The target was a DUF4351 domain-containing protein from Cylindrospermopsis, possibly just one domain of it: MVIRQLTRRLGELSERRVGQIRQLSVPQLEELAESLLDFRQVSDLEAWLKDAEKSNDLKPQVDIQNGNQLDV

The starting antibody Fv, with heavy (HC) and light (LC) variable domains each numbered sequentially: VH: QVQLVQSGAEVKKPGASVKVSCRASGYISKMDILHWVRQAPGQGLEWMGWSLFGNGKTNYTQKFQGRVTLTTDTSINTAYMELSRLRPDDTAVYYCAREDIIGSGSDVLDPWGQGTLVTVSS VL: QSVLTQPPSASGSPGQSVTISCTGTSNDVGRLDDVSWYQHHPGKAPKLMIYEVSKRPSGVPDRFSGSKSGNTASLTVSGLQAEDEADYYCNSFGSGDTVVFGGGTKLTVL

Structure prediction before any mutation:
């Protein structure tokens, strides 16, 4: 399991990081499993999670025109 | 570009519960973490807990364990804080704040909601 | 009682510099490698001024600066202006993903 591999390499992970990892898709977990082989510190995991969020399934959401409804 | 908009002020009696909402206008990620912080009159900022927006995982400070419940509703981009068995010293302004993984970096609270005054009096 | 200790007040005249300290214990929060600083005007939401000890978010003037030495983080406000009068809080994350705020410092512009 990816969390066990990360724990062996980096030590115990914070509950925030565990929660974020558990939300990853199967393809994302497979990518993480390959990338973690190069991790040396927790900040490497944090950078990977940030890059995964930027490059993935998140649509750019620009609701500025709806700002009047959202300014409540 | 994200704003956090909280529900309006509340007046409660001791023993009641209050549920404060925090709605994100604009994009919020399943990776985002919502923190709740309060400020009682004449006091500093006091952290209560956090929830992970995507799945509702929580962590509470020991002081509020058993009285606070943090939830999320991803369908309406809203987080909730419910505090039960209210006492007069729970009178405070309650803030939600986002931990922004993309923007300012981890371990940072930005933005904050405008605050919700909860008054507990008999 | 906070594990991050700030002076309760600080003051300076317009145009001068003021430094606010934030001292942690040597335990979980004592290193202060992740320190953030928040400005709080009464009636408004807190505003992020400094993160990761010394970084400024976009839109924060460069007269706000942060530093750390040992177990003490510092916020320096140079070129002091009337609108800088506010409460200032340091913040660090403790072990187990807890969040710790300092007790706050009321900055007065004389």

Every structure and effect here was computed, by comparing predicted interfaces, and none was measured.

In the first round, the HC E99→D substitution in CDR-H3 was predicted to reduce affinity for the target. Aspartate kept the negative charge on a shorter side chain. Neither version settled into a reliable pose, so contacts could not tell us why it fared worse. The starting design remained the parent.

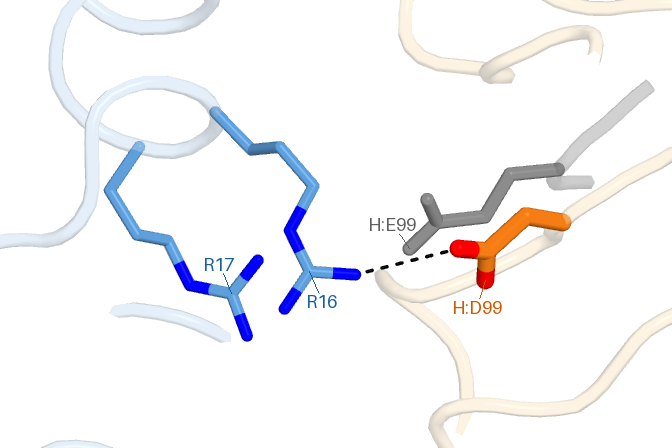
HC E99→D near target R16 and R17, with the old side chain gray, the new one orange and target residues blue. In every panel, a dashed line is a polar contact in that particular model; a bond that most other predictions lack is treated as absent in the text.

Round two combined HC K57→R in CDR-H2 with HC I101→K and D107→S in CDR-H3, and the variant's affinity was estimated to be close to the parent's. This time there was a pose to inspect. HC R57 formed a salt bridge with target E15 but sat near target R22. HC K101 packed against target K50 with another like charge, target R17, close by, while HC S107 only grazed target R16. Attraction and repulsion may have offset each other. We kept the parent.

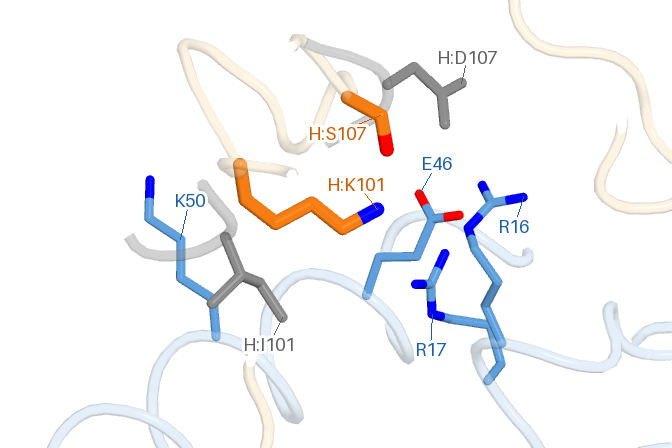
HC I101→K and D107→S near target R16, R17, E46 and K50, with the old binder laid onto the new pose.

Next came HC S29→P, K57→A and I102→V, one in each heavy-chain loop, and the predicted verdict on binding was an improvement. Where the parent had no dependable placement, HC P29 now rested against target E53, and HC V102 against target E53 and K54. HC A57 made no lasting contact. Charged helix residues have hydrocarbon stems, which can suit such compact nonpolar partners, but no single substitution could be credited. All three went into the new parent.

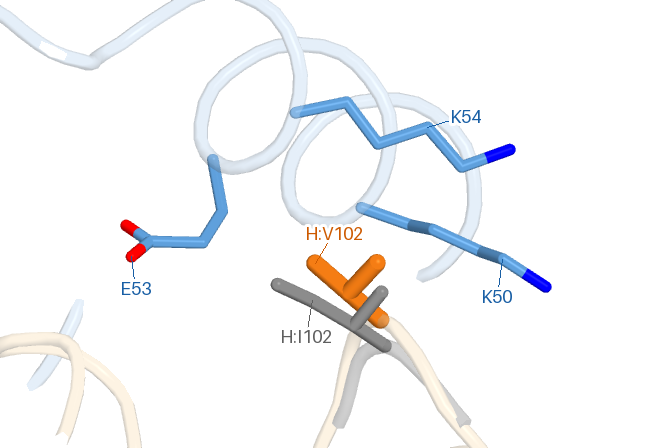
HC I102→V beside target K50, E53 and K54.

In round four, the HC L52→D substitution in CDR-H2 was predicted to reduce affinity sharply. The leucine had lain against target G19, Q20 and Q23, and with aspartate the model could no longer place the binder reliably. That stretch of helix is uncharged, so a carboxylate would probably have shed water without finding a compensating charge. Leucine stayed.

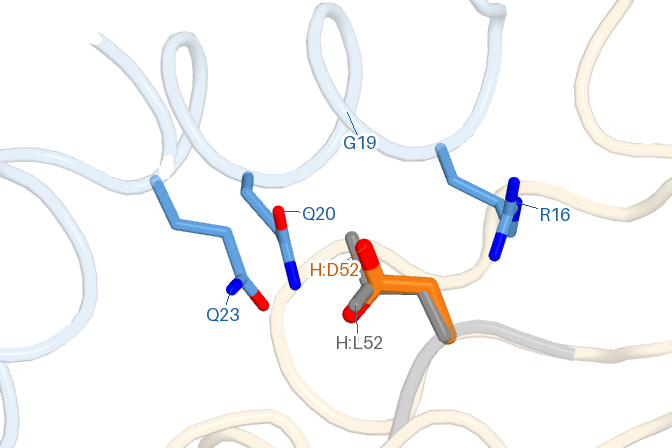
HC L52→D near target R16, G19, Q20 and Q23, with the variant laid onto the parent's pose.

With HC W50→Y, G103→D and D107→E together, affinity was estimated to be far lower than the parent's. HC W50 in CDR-H2 had covered target E15 and R16. In CDR-H3, HC D107 had formed a salt bridge with target R16, while HC G103 had no persistent contact. The variant lacked a well-defined pose. A smaller ring and a longer acid may have disturbed the fit around the arginine, though the added aspartate could also have been responsible. None was retained.

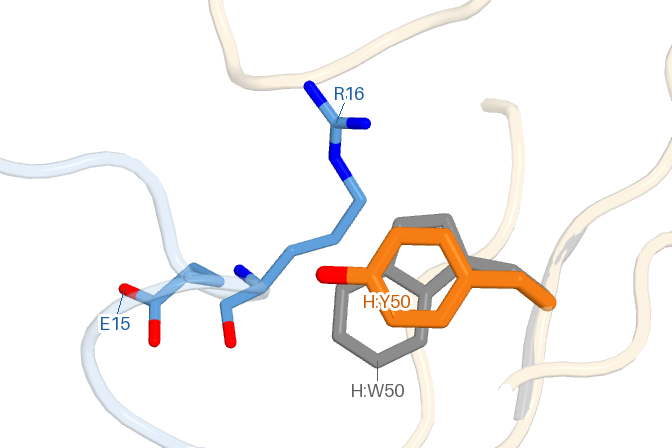
HC W50→Y near target E15 and R16, with the variant laid onto the parent's pose.

Round six tried HC N55→P in CDR-H2, and predicted binding worsened. The asparagine had packed against target Q23 and hydrogen-bonded to it through its own backbone. Proline preserved the bond but gave up the packing, and HC L52 also lost touch with target Q20. The rigid ring may have made the loop fit the helix less closely, and the parent stood.

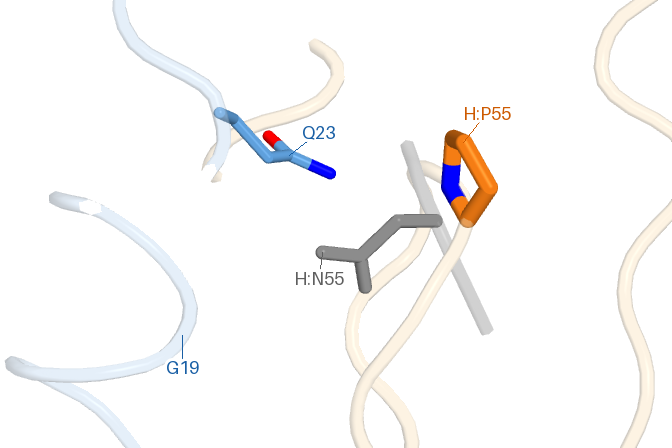
HC N55→P beside target G19 and Q23.

The HC L52→M substitution, in round seven, was predicted to enhance affinity. Methionine kept leucine's contacts with target G19, Q20 and Q23 and extended to target R16. Nearby, HC K30 gained a backbone hydrogen bond to target E53, HC M31 packed against target L24, and HC N55 bonded to the backbone of target G19. Taken with the aspartate result, this suggested that a flexible nonpolar chain suited the shallow space over the target's glycine. This variant became the parent.

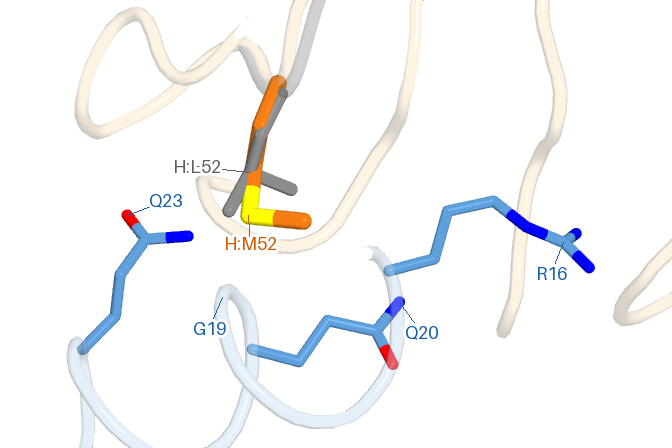
HC L52→M beside target R16, G19, Q20 and Q23.

For HC I101→F in CDR-H3, affinity was estimated to be higher than the parent's. Isoleucine had touched target L49, K50 and E53. Phenylalanine held on to L49 and K50 and traded E53 for target Q20, spanning two helical segments. Target R17 lost its salt bridge with HC E99 and its hydrogen bond with HC S106, so the broad ring's packing apparently outweighed those polar contacts. We carried the phenylalanine forward.

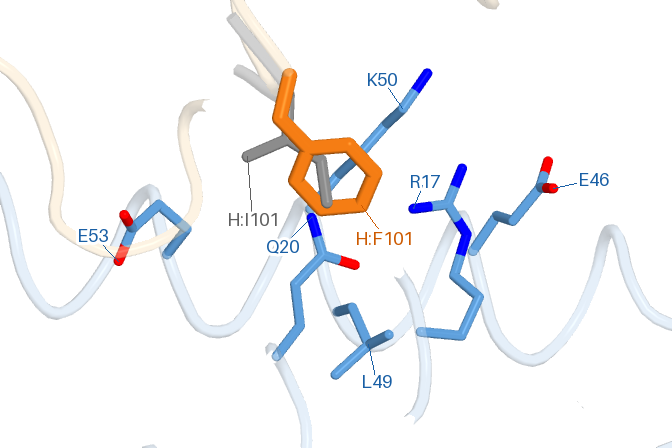
HC I101→F among target R17, Q20, E46, L49, K50 and E53.

Round nine moved to CDR-L3 with LC G96→N, and predicted binding held steady. Glycine had only brushed target R16, and asparagine made no consistent contact, although HC E99 picked up some packing against that arginine. The position seemed peripheral enough to tolerate a small polar side chain. The parent was unchanged.

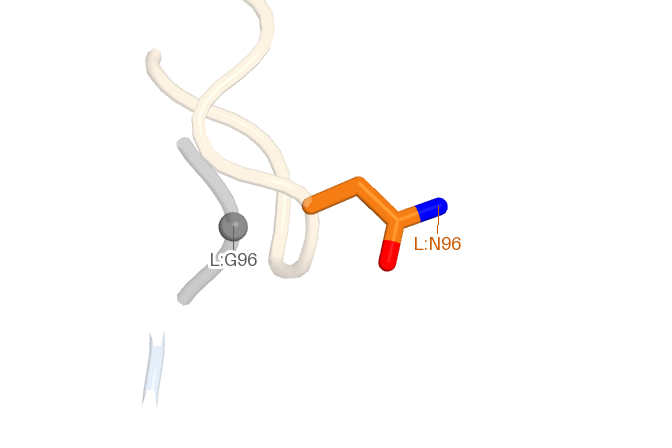
HC and LC residues aside, the close-up shows LC G96→N with no target residue near enough to be drawn.

One position along, the LC D97→Y substitution was predicted to reduce affinity greatly. The aspartate had packed against target S14 and E15, hydrogen-bonded to the backbone of target E15 and R16, and formed a salt bridge with R16. With tyrosine, no reliable pose emerged. Exposed backbone NH groups at the start of a helix welcome a small carboxylate, and that benefit probably outweighed the nearby negative charge of target E15. A bulky neutral ring could hardly do the same job, and we kept the aspartate.

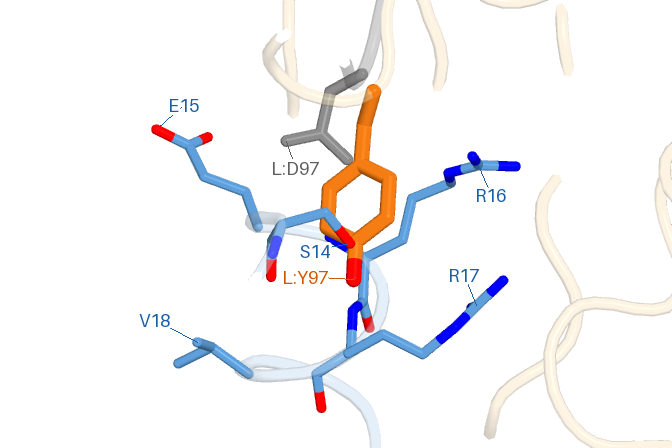
LC D97→Y near target S14 through V18, with the variant laid onto the parent's pose.

Round eleven brought together HC D32→V, N55→M and F101→L, and estimated affinity fell far below the parent's. HC D32 in CDR-H1 had been only in glancing contact with target E53. HC N55 had bonded to the backbone of target G19 and leaned on target Q23, and HC F101 had covered target Q20, L49 and K50. The variant's placement was uncertain. Losing the amide or the ring could have mattered, as could a change in loop shape from the valine, but the effects could not be separated. The set was discarded.

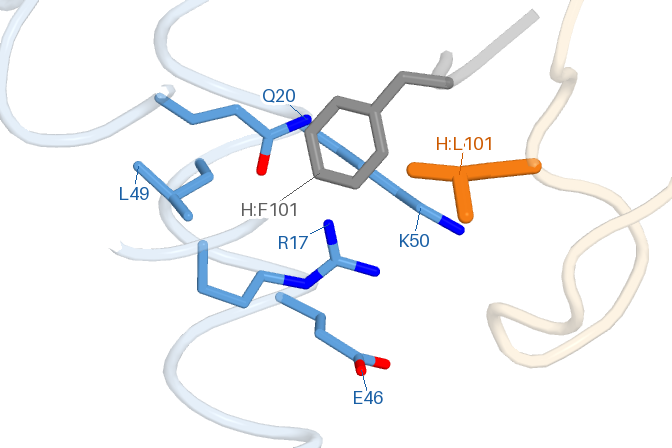
HC F101→L near target R17, Q20, E46, L49 and K50, with the variant laid onto the parent's pose.

For HC M31→K in CDR-H1, the computed verdict was much worse binding. Methionine had packed against target Q20, L49 and E53, with backbone hydrogen bonds to Q20 and E53. Lysine made a salt bridge with E53 but lost the backbone bond to it and the packing on L49. HC F101 gained contact with target R17, while HC K30 lost its packing on target Q23 and its bond to that residue's backbone. The new ion pair apparently could not pay for putting a charge into a partly hydrophobic spot. Methionine remained.

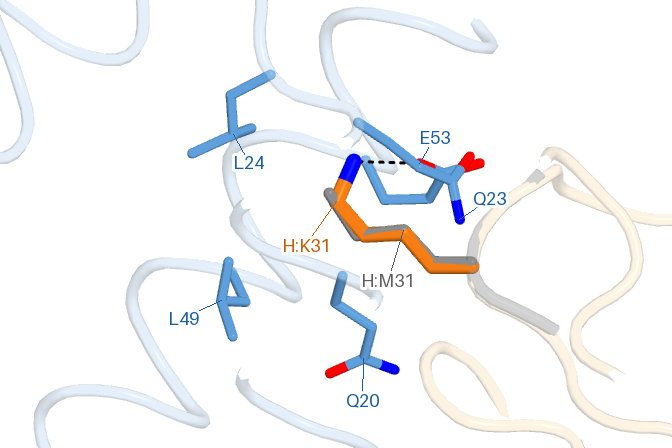
HC M31→K among target Q20, Q23, L24, L49 and E53.

In round thirteen, the HC E99→L substitution was predicted to weaken affinity severely. The glutamate had formed a salt bridge with target R16, which leucine could not replace, and the pose became unreliable. Since aspartate had also fared worse here, albeit in the starting design, both charge and reach may have mattered. We stayed with glutamate.

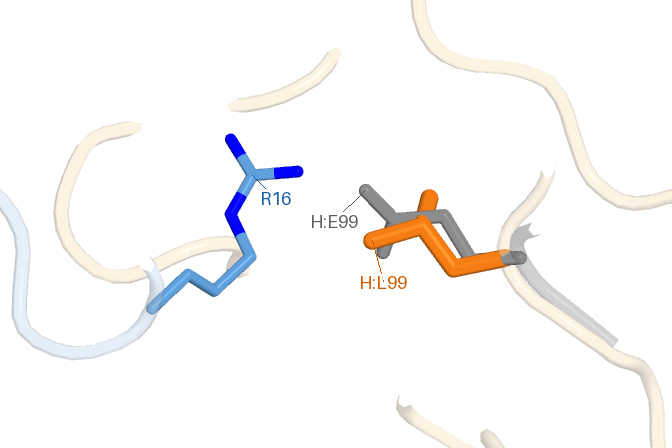
HC E99→L near target R16, with the variant laid onto the parent's pose.

The variant with HC I33→V, N55→Y and V102→I had an estimated affinity lower than the parent's. HC V33 in CDR-H1 still touched target R16, and HC I102 met target K50, E53 and K54 just as valine had. HC Y55 made a backbone hydrogen bond to target Q23, but lost the packing there and the bond to target G19. HC K30 also lost its bond to the backbone of target Q23, while HC Y27 and F101 gained packing on target D57 and R17, respectively. The losses around Q23 were a plausible cause, though no substitution was isolated. The parent was retained.

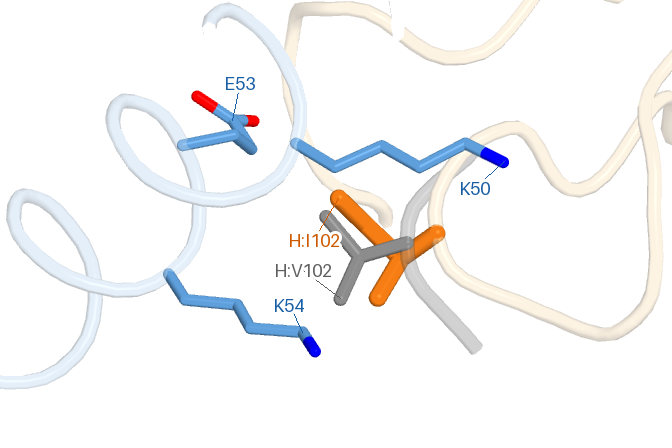
HC V102→I beside target K50, E53 and K54.

With HC G54→S in CDR-H2, predicted binding worsened greatly. Glycine had scarcely met target Q23, and serine formed a hydrogen bond to it. HC Y27 also gained a bond to target E53, and HC F101 touched target R17. But HC K30 and N55 both stopped packing against Q23, and K30 lost its bond to that residue's backbone. Even a small side chain may have crowded this turn or altered its shape, so glycine stayed.

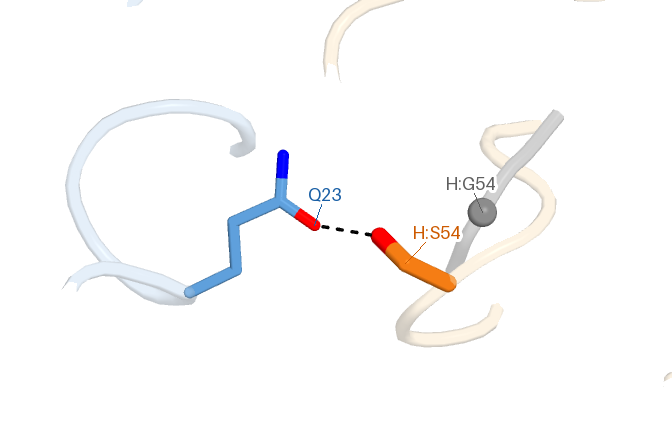
HC G54→S beside target Q23.

The HC P29→R substitution in CDR-H1 was predicted to reduce affinity by a wide margin. Proline had rested on target E53. Arginine kept that contact, bonded to its backbone and reached target L58, but the whole pose shifted. HC E99 gained packing on target R16 and a salt bridge with target R17, and HC D100 paired with target K50. Meanwhile HC K30 lost packing on target Q23 and hydrogen bonds to both Q23 and E53. Proline may have held the loop in shape for those contacts, and we kept it.

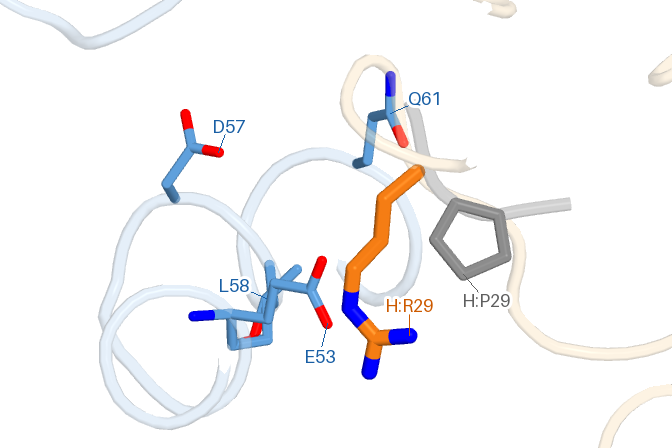
HC P29→R near target E53, D57, L58 and Q61.

The best design was therefore the one from round eight, carrying HC S29→P, L52→M, K57→A, I101→F and I102→V with the LC unchanged. Its interface was modelled with confidence, and its predicted binding was far better than at the start.

Its sequence was: VH: QVQLVQSGAEVKKPGASVKVSCRASGYIPKMDILHWVRQAPGQGLEWMGWSMFGNGATNYTQKFQGRVTLTTDTSINTAYMELSRLRPDDTAVYYCAREDFVGSGSDVLDPWGQGTLVTVSS VL: QSVLTQPPSASGSPGQSVTISCTGTSNDVGRLDDVSWYQHHPGKAPKLMIYEVSKRPSGVPDRFSGSKSGNTASLTVSGLQAEDEADYYCNSFGSGDTVVFGGGTKLTVL

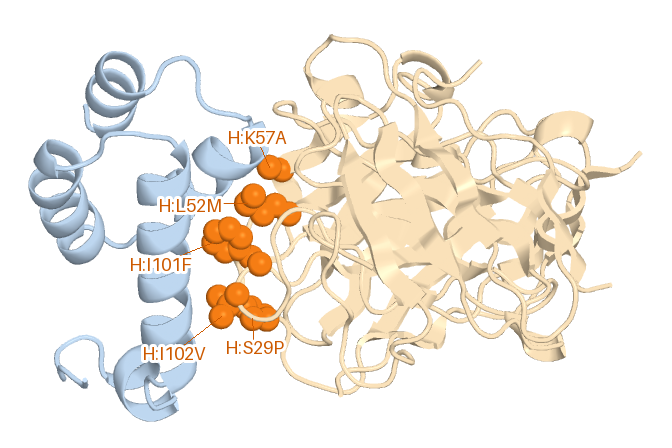
The whole final complex, with the target pale blue, the binder pale orange and side chains that differ from the start as orange spheres.

So what did this target want? The predictions favored surrounding target R16 with acids at HC E99, HC D107 and LC D97, the last also bonding to the backbone at the start of the helix. HC I33, HC W50 and LC F93 supplied nonpolar packing around that arginine. Along target G19, Q20 and Q23, the preference was for flexible methionine at HC 52, glycine at HC 54 and asparagine at HC 55. Toward target L49, it was for methionine at HC 31 and an aromatic ring at HC 101, with compact HC P29 and V102 against target E53.

The predictions argued against charges at HC 31 or 52, against removing the acids at HC 99 or LC 97, and against arginine in place of HC P29. Above all, they disfavored buying a new salt bridge or hydrogen bond at the expense of the close fit between HC K30 and target Q23.